Side-chain edits in a minibinder against a cis-CaaD-like tautomerase domain

The target is a tautomerase cis-CaaD-like domain-containing protein from Opisthokonta, possibly a single domain of it.

Target sequence: MPLHRFYYAKGIFSAQDKQEISERITKIYTSGGLPAFYVIVVFNEVPSDSIMIGGKPATNFVRVVSQHLARTMDTYERKQTVLNALEAAFGPYVKDRGLDWEIHIEEHSRDTWRLNGLNPPLPNTDAEKLWAKENRPSPFEQSKI

Starting binder sequence: SKKEAAEYIHKYFKENIGDDESPEYVQEGIAAAPKDVEEAKKFLKENNIKSKESFRKWWRSII

The predicted pose of the binder on its target:
């Protein structure tokens, strides 16, 4: 489940900006068939004195942490492809406004992941496709490994 | 050139995949790596990116 955390000083993003960024990031993952409800974007607005770089307030900066569960990008090229797509998705709201940013992607194990008490379905299974179609979790039988 | 490679990839996606299946920023992420048109063609062939179904499968494998 891709979780995206944005950290920035008060005033950088409007409500419309947040809606548009969230939709664009969601489309990255639904283009590959993931359920839309897997995509979580959290906007962490802080007071202007509460984001610090080099010991100084940073009011024109956006920090992005992308957390990918149950997947690994196995090559440098694949990592750059995903990073480039993410940066292009939020770029109109950050780069094009003259803001600085920093992004990294974290990869986390499927074994420590639950959604409504379920360990989510394995990739490309009937259960994953049903969750994508209905855009909600539902009970299913997971194959044992 | 890298610009020509990116233009080739965007055109290829429009003609073979469809903009509904791949938003422009996904295509931009893909287009950033090839250095010229020959690398772009090789990339598409090696990853079996031929149709919306094969694109979706490939994209699913890297995101």
């Amino acid at each position: 489940m891709p979780l995206h955390r944005f950290y920035y000083a008060k005033g950088i993003f409007s409500a419309q900006d947040k809606q548009e960024i969230s939709e664009r990031i969601t489309k990255i993952y639904t283009s590959g068939g993931l359920p839309a409800f897997y995509v979580i974007v959290v906007f962490n607005e802080v007071p202007s004195d509460s984001i610090m770089i080099g010991g100084k307030p940073a009011t024109n900066f956006v920090r992005v942490v992308s957390q990918h569960l149950a997947r690994t990008m196995d090559t440098y090229e694949r990592k750059q492809t995903v990073l480039n797509a993410l940066e292009a998705a939020f770029g109109p709201y950050v780069k094009d406004r003259g803001l600085d940013w920093e992004i990294h992607i974290e990869e986390h194990s499927r074994d420590t992941w639950r959604l409504n008490g379920l360990n989510p379905p394995l990739p490309n299974t009937d259960a994953e496709k049903l969750w994508a179609k209905e855009n909600r979790p539902s009970p299913f039988e997971q194959s044992k490994i | 050139s890298k610009k020509e490679a990116a233009e080739y990839i965007h055109k290829y996606f429009k003609e073979n995949i469809g903009d509904d299946e791949s938003p422009e920023y996904v295509q931009e992420g893909i287009a950033a790596a090839p250095k010229d048109v020959e690398e772009a063609k090789k990339f598409l062939k090696e990853n079996n990116i031929k149709s919306k179904e094969s694109f979706r499968k490939w994209w699913r494998s890297i995101i």

All structures and binding effects described here are computed predictions, not laboratory measurements.

The first variant carries I63S at the binder's C terminus, where Ile63 lies against target Tyr29 and hydrogen bonds through its backbone to target His68 and Arg71. Once I63S is made, the binder is predicted to grip the target more loosely than the parent sequence, the best design so far. Serine keeps the Tyr29 and Arg71 contacts but loses the His68 bond, and binder Arg56 leaves target Gly32. A small polar side chain probably fills this site poorly, and the edit is dropped.

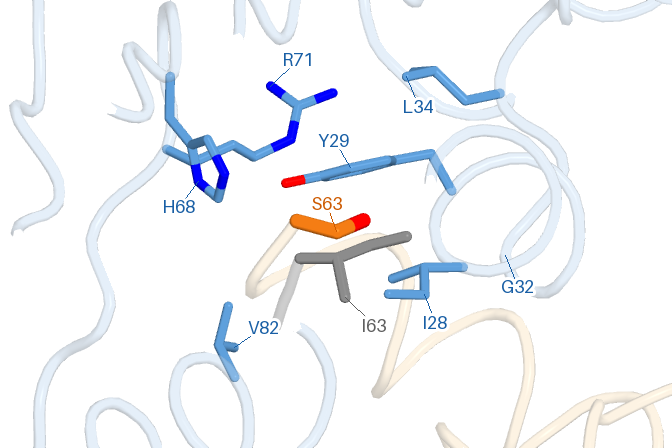
I63S near target Tyr29, His68 and Arg71, with the old side chain gray, the new one orange and target residues blue. Here and below, any dashes link polar atoms that lie close in one sampled model; the text follows the consensus of the predictions, so the two can differ.

The next variant pairs Y25E with R56T. Binder Tyr25, in helix 2, hydrogen bonds to the backbone of target Arg24 and rests against Arg24, Lys27, Ile28, Ala88 and Ala89, while binder Arg56, in helix 4, touches target Gly32. With these edits, predicted binding weakens, and neither is kept. Glu25 forms a salt bridge with target Arg24 but gives up the backbone bond and Lys27; Thr56 still touches Gly32. The charge pair may not repay the loss of a broad aromatic surface, although the edits are not separated.

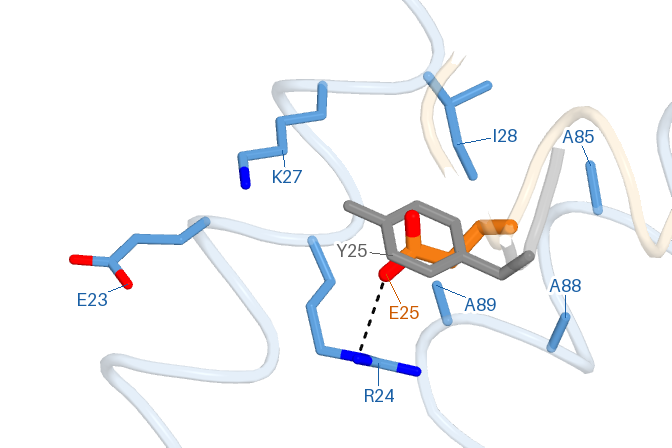
Y25E among target Arg24, Lys27, Ile28, Ala88 and Ala89.

F43N replaces a helix 3 phenylalanine that has no lasting contact with the target. Modelled binding after F43N is about the same. Asparagine makes no lasting contact either, which probably explains the indifference, and the parent sequence stands.

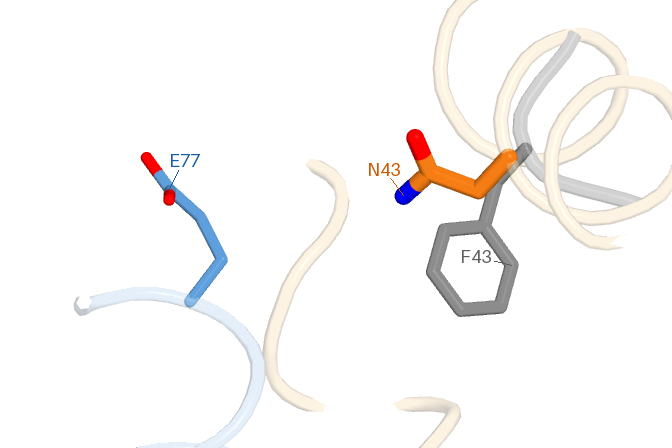
F43N with target Glu77.

S22E and A32H alter a loop serine that grazes target Ser31 and a helix 2 alanine that sits against target Asn84. Once they are made, the binder is expected to hold the target more loosely, so both are discarded. Glu22 remains marginal and His32 only brushes Asn84. New contacts appear elsewhere, but binder Glu21 and Trp59 lose target Ser31, and binder Glu39 nears the like-charged target Glu77. The larger side chains may shift the binder unfavorably.

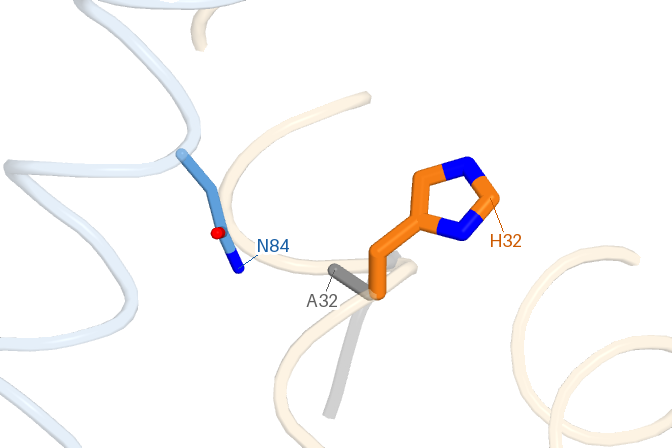
A32H beside target Asn84.

G29E and I63D put acids at helix 2 Gly29, which skims target Thr81, Asn84 and Ala85, and at the terminal isoleucine beside target Tyr29. With this pair, predicted binding weakens sharply, and the variant is dropped. The binder cannot be placed reliably, so its new contacts are unknown. Burying charge against a largely uncharged surface is one plausible cost.

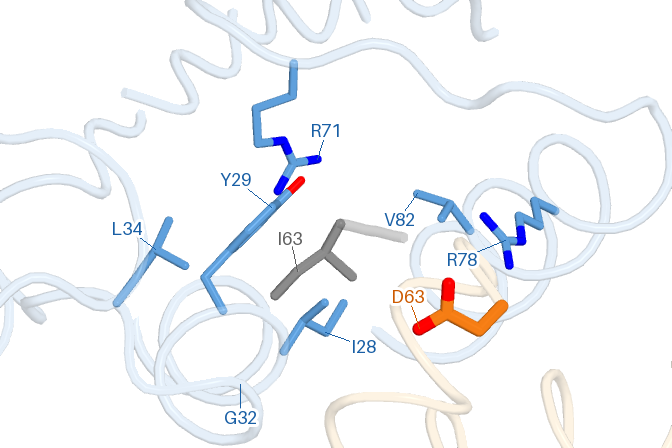
I63D laid onto the parent sequence's pose, near target Tyr29, Leu34, Arg71 and Val82.

K45E reverses the charge of a helix 3 lysine that does not consistently touch the target. Computed binding after K45E is essentially unchanged. Glu45 also stays clear of the target, suggesting that this charge matters little, and the edit is not adopted.

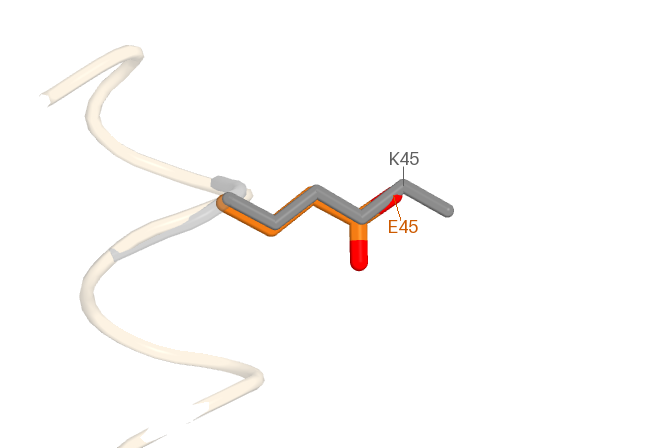
K45E, with no target residue close enough to be drawn.

Y25W and R60Q change the tyrosine lying across target Arg24 and Ile28 and an arginine in helix 4. That residue, Arg60, touches target Gly32, Leu34 and Pro123 and forms a salt bridge with Glu128, though it lies near the target's positive Arg71. Once both edits are made, the predicted grip is looser, and the parent sequence is retained. Trp25 reproduces the tyrosine's contacts. Gln60 gains hydrogen bonds to target Gly32, Arg71 and Asn124 but loses Leu34, Pro123 and the salt bridge, making it the likelier, though unproven, cause.

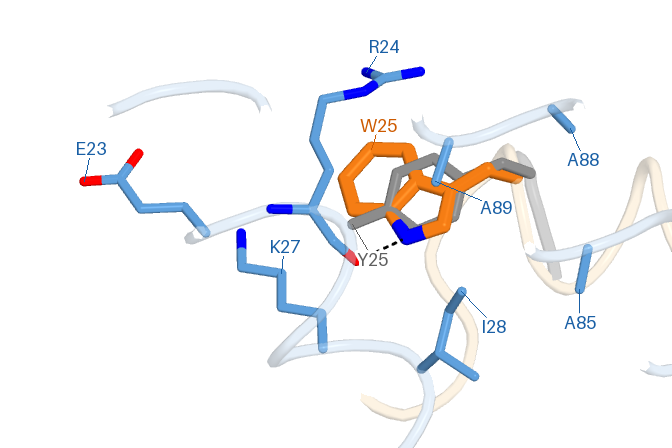
Y25W among target Arg24, Lys27, Ile28, Ala88 and Ala89.

G29Y and R60Y place tyrosines at the glycine facing target Thr81 and Asn84 and at the arginine paired with target Glu128. With these edits, modelled binding weakens, and neither goes forward. Binder Tyr29 engages Thr81 and Asn84, and Tyr60 contacts the target widely, with hydrogen bonds to Arg71, Asn124 and Glu128. However, the salt bridge is gone, and binder Val26, Glu28 and Ala32 lose their contacts. The added bulk may lift helix 2 off the target.

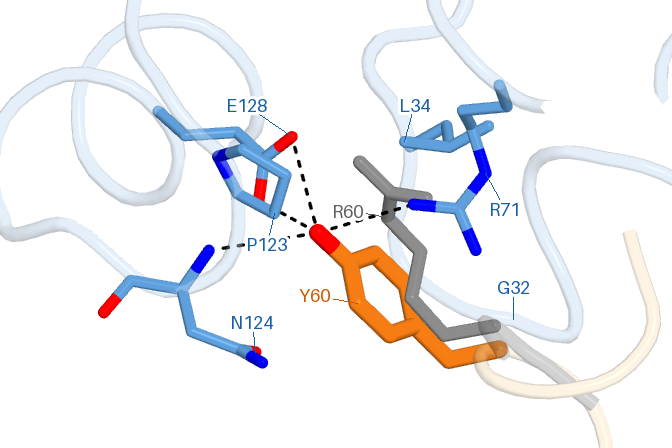
R60Y among target Leu34, Arg71, Pro123, Asn124 and Glu128.

P23R replaces a loop proline resting on target Lys27, and I30V shortens a helix 2 residue that hardly reaches target Thr81. Predicted binding after these edits is about the same, leaving the parent sequence in place. Arg23 leaves Lys27 and only grazes target Ser31, while Val30 stays peripheral. Gains and losses elsewhere, such as binder Trp59 trading target Ser31 for Val82, appear to cancel.

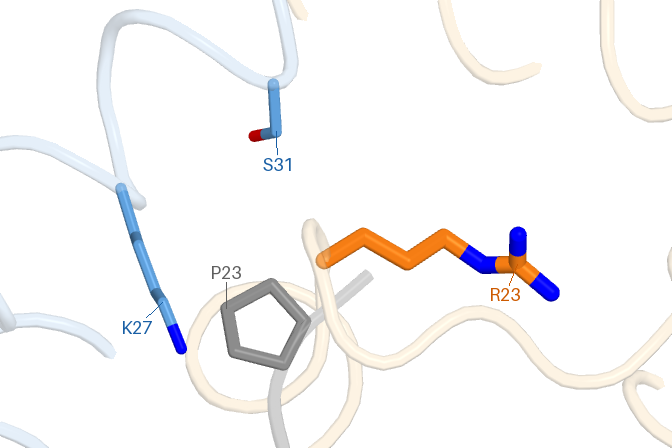
P23R near target Lys27 and Ser31.

S22V and P23S alter the same loop, where Ser22 brushes target Ser31 and Pro23 touches target Lys27. Once they are made, the binder is predicted to grip more tightly, and this variant becomes the parent sequence. Val22 remains marginal, whereas Ser23 keeps Lys27 and adds a hydrogen bond from its backbone to target Ser31. Binder Tyr25 now bonds to the side chain of target Arg24, and binder Trp59 exchanges target Ala85 for Val82. Replacing proline frees a backbone amide and may let the loop settle, although Val22 could contribute.

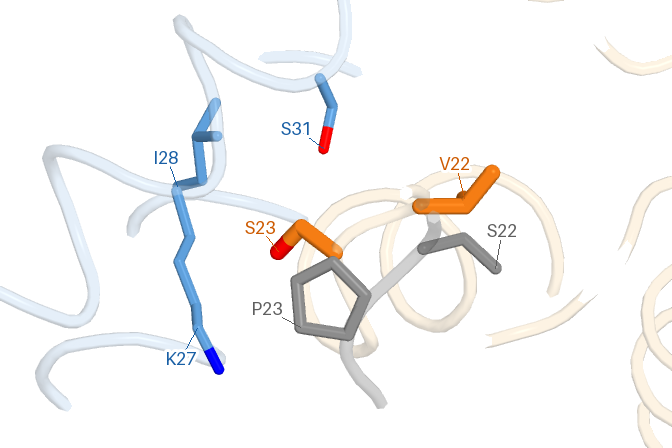
P23S and S22V near target Lys27, Ile28 and Ser31.

I17M changes a helix 1 residue without persistent target contact, and E28Q neutralizes a helix 2 glutamate lying against target Ala88. With both, computed binding improves, and they are carried forward. Met17 remains off the interface and Gln28 still touches Ala88, so the contacts do not explain the gain.

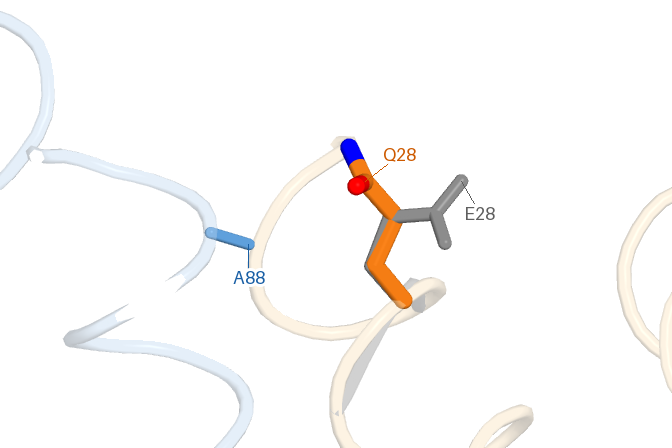
E28Q beside target Ala88.

I62F enlarges a helix 4 isoleucine that, in the current parent sequence, touches only target Arg78. Predicted binding after I62F is stronger, and the edit is kept. Phe62 retains Arg78 and also reaches target Met73 and Val82, while binder Ile63 loses a contact with target Leu34. The ring probably fills a hydrophobic recess more completely than isoleucine does.

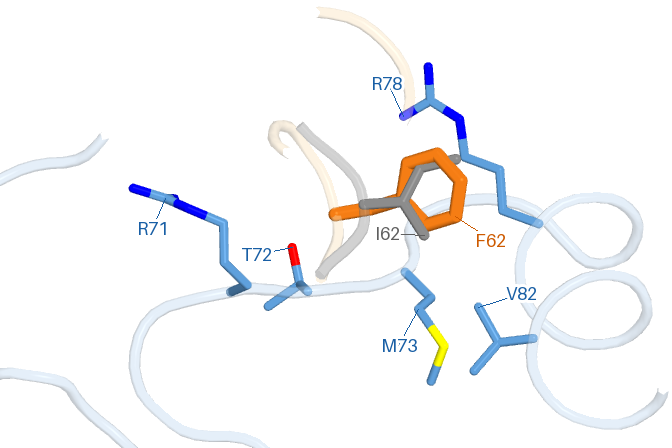
I62F among target Met73, Arg78 and Val82.

W59M and F62W change that phenylalanine and its helix 4 neighbor Trp59, which hydrogen bonds to the backbone of target Ile28 and lies against Ile28, Ser31, Gly32, Thr81 and Val82. Once these edits are made, the modelled grip is far looser, and both are rejected. Met59 keeps only Gly32, Trp62 misses target Met73, and binder Ser23 loses its hydrogen bond. Removing the central indole probably costs most, but tryptophan may also be too large for position 62.

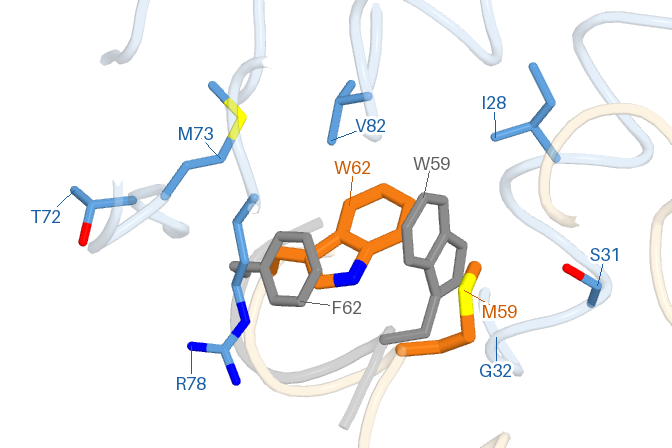
F62W and W59M among target Ile28, Gly32, Met73, Arg78 and Val82.

R60E and I63M replace the arginine paired with target Glu128 and the terminal isoleucine, now against target Tyr29 and Val82. With these edits, predicted binding weakens greatly, and the parent sequence stays. Met63 keeps both contacts and adds target His68, whereas Glu60 loses target Leu34, Pro123 and the salt bridge, despite new contacts with Asn124 and Arg71. The charge reversal is therefore the more plausible cause.

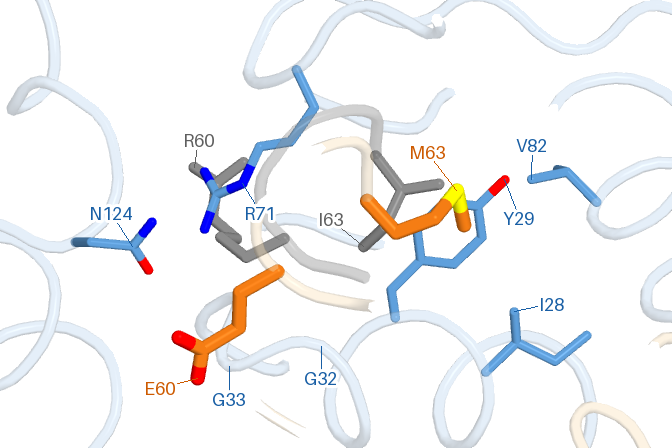
R60E and I63M among target Tyr29, Gly32, Arg71, Val82 and Asn124.

S23N enlarges the loop serine that touches target Lys27 and bonds to target Ser31. Expected binding after S23N is much weaker, and serine is retained. Asn23 still touches Lys27 but loses the backbone hydrogen bond. Because this edit stands alone, it suggests that the loop needs a small side chain here to approach Ser31.

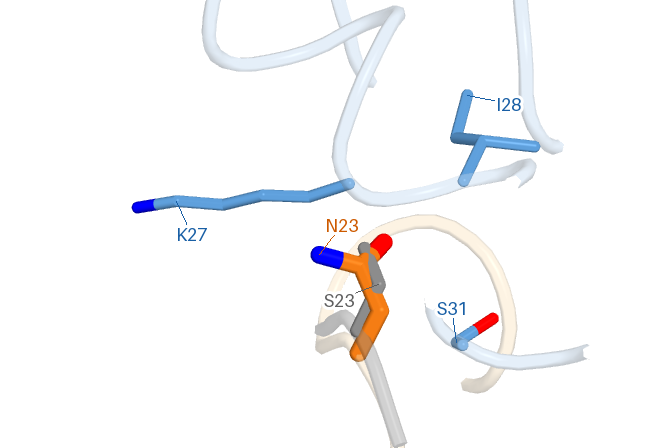
S23N near target Lys27, Ile28 and Ser31.

S23E changes the same serine, and R56K replaces an arginine that now touches target Gly32, hydrogen bonds to Asn124 and lies near Lys129. Once both are made, the binder is predicted to hold far more loosely, and neither is kept. Glu23 gains a salt bridge with target Lys27 but loses the Ser31 bond, and Lys56 keeps only Gly32. The new charge pair apparently cannot replace the lost hydrogen bonds.

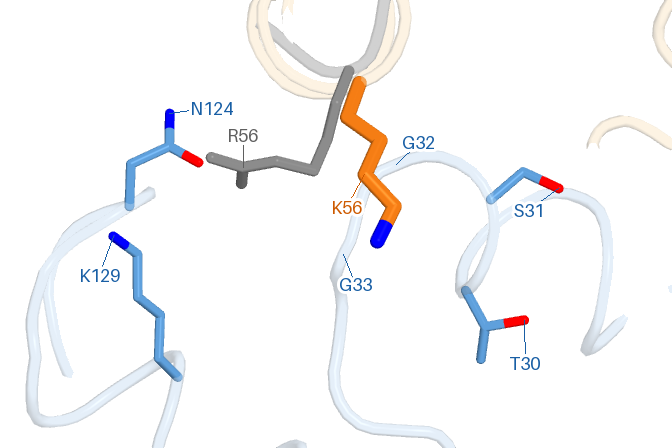
R56K near target Gly32, Asn124 and Lys129.

S23P and F62I restore the starting residues at the serine bonded to target Ser31 and the phenylalanine against target Met73, Arg78 and Val82. With these reversions, modelled binding weakens, and they are discarded. Pro23 loses the Ser31 bond and Ile62 loses Met73, consistent with the earlier gains. The decline is smaller than with S23N alone, so the missing bond is unlikely to explain all of asparagine's cost.

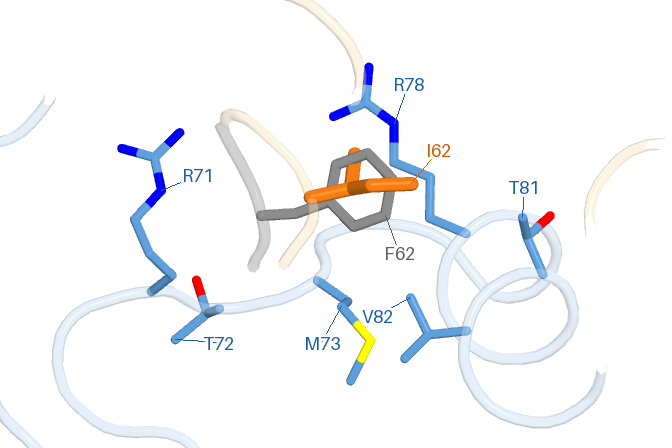
F62I among target Met73, Arg78, Thr81 and Val82.

F62Q puts a polar amide in place of the ring that contacts target Met73, Arg78 and Val82. Predicted binding after F62Q is far weaker, and phenylalanine stays. Gln62 touches only Arg78, which supports the inference that this position depends on hydrophobic contact with Met73 and Val82.

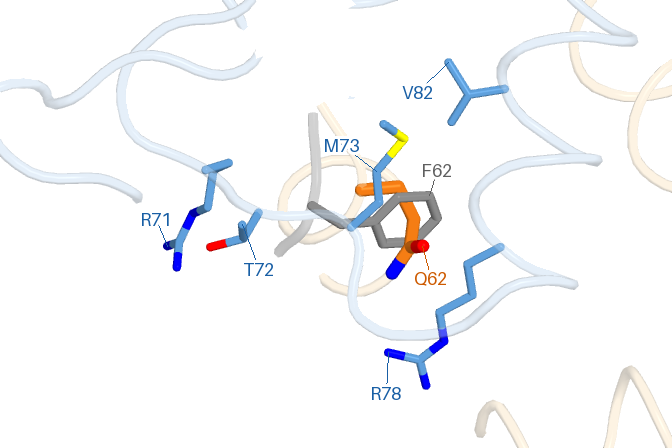
F62Q among target Met73, Arg78 and Val82.

The best design overall carries I17M, S22V, P23S, E28Q and I62F. It is predicted to bind far better than the starting binder, and its interface is modelled with confidence.

Final binder sequence: SKKEAAEYIHKYFKENMGDDEVSEYVQQGIAAAPKDVEEAKKFLKENNIKSKESFRKWWRSFI

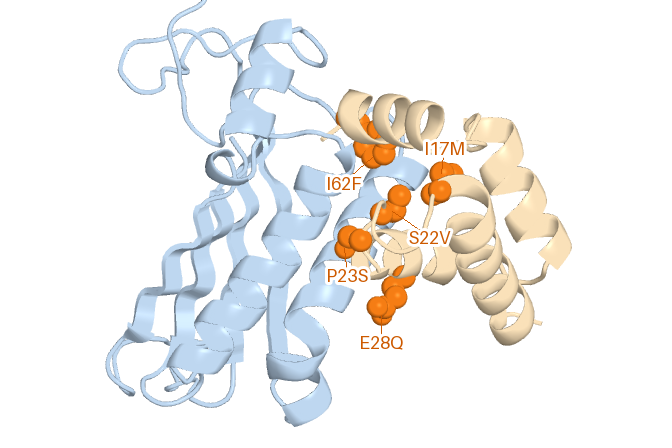
The final complex, with the target pale blue, the binder pale orange and side chains that differ from the start as orange spheres.

The predictions favor a binder anchored by hydrophobic residues at its C-terminal end. Trp59 spans target Ile28, Ser31, Gly32, Thr81 and Val82; Phe62 meets target Met73, Arg78 and Val82; and Ile63 covers target Tyr29. Position 62 has the clearest evidence, with phenylalanine ahead of isoleucine and far ahead of glutamine. Beside this cluster, arginines are favored at binder positions 60 and 56, reaching target Glu128 and Asn124 respectively, although they, like Trp59 and Tyr25, are tested only in paired edits.

Elsewhere on the binder, the predictions favor serine at position 23, with its backbone bonded to target Ser31, and an aromatic residue at 25 across target Arg24, Ile28, Ala88 and Ala89. Small residues appear to suit positions 29 and 32, while Met17, Val22 and Gln28 accompany gains without individual proof. The changes to avoid are polar side chains at 62 or 63, asparagine or glutamate at 23, loss of Trp59 or Arg60, and bulk where helix 2 approaches the target. Added salt bridges or hydrogen bonds do not improve predicted binding in the variants that sacrifice these features.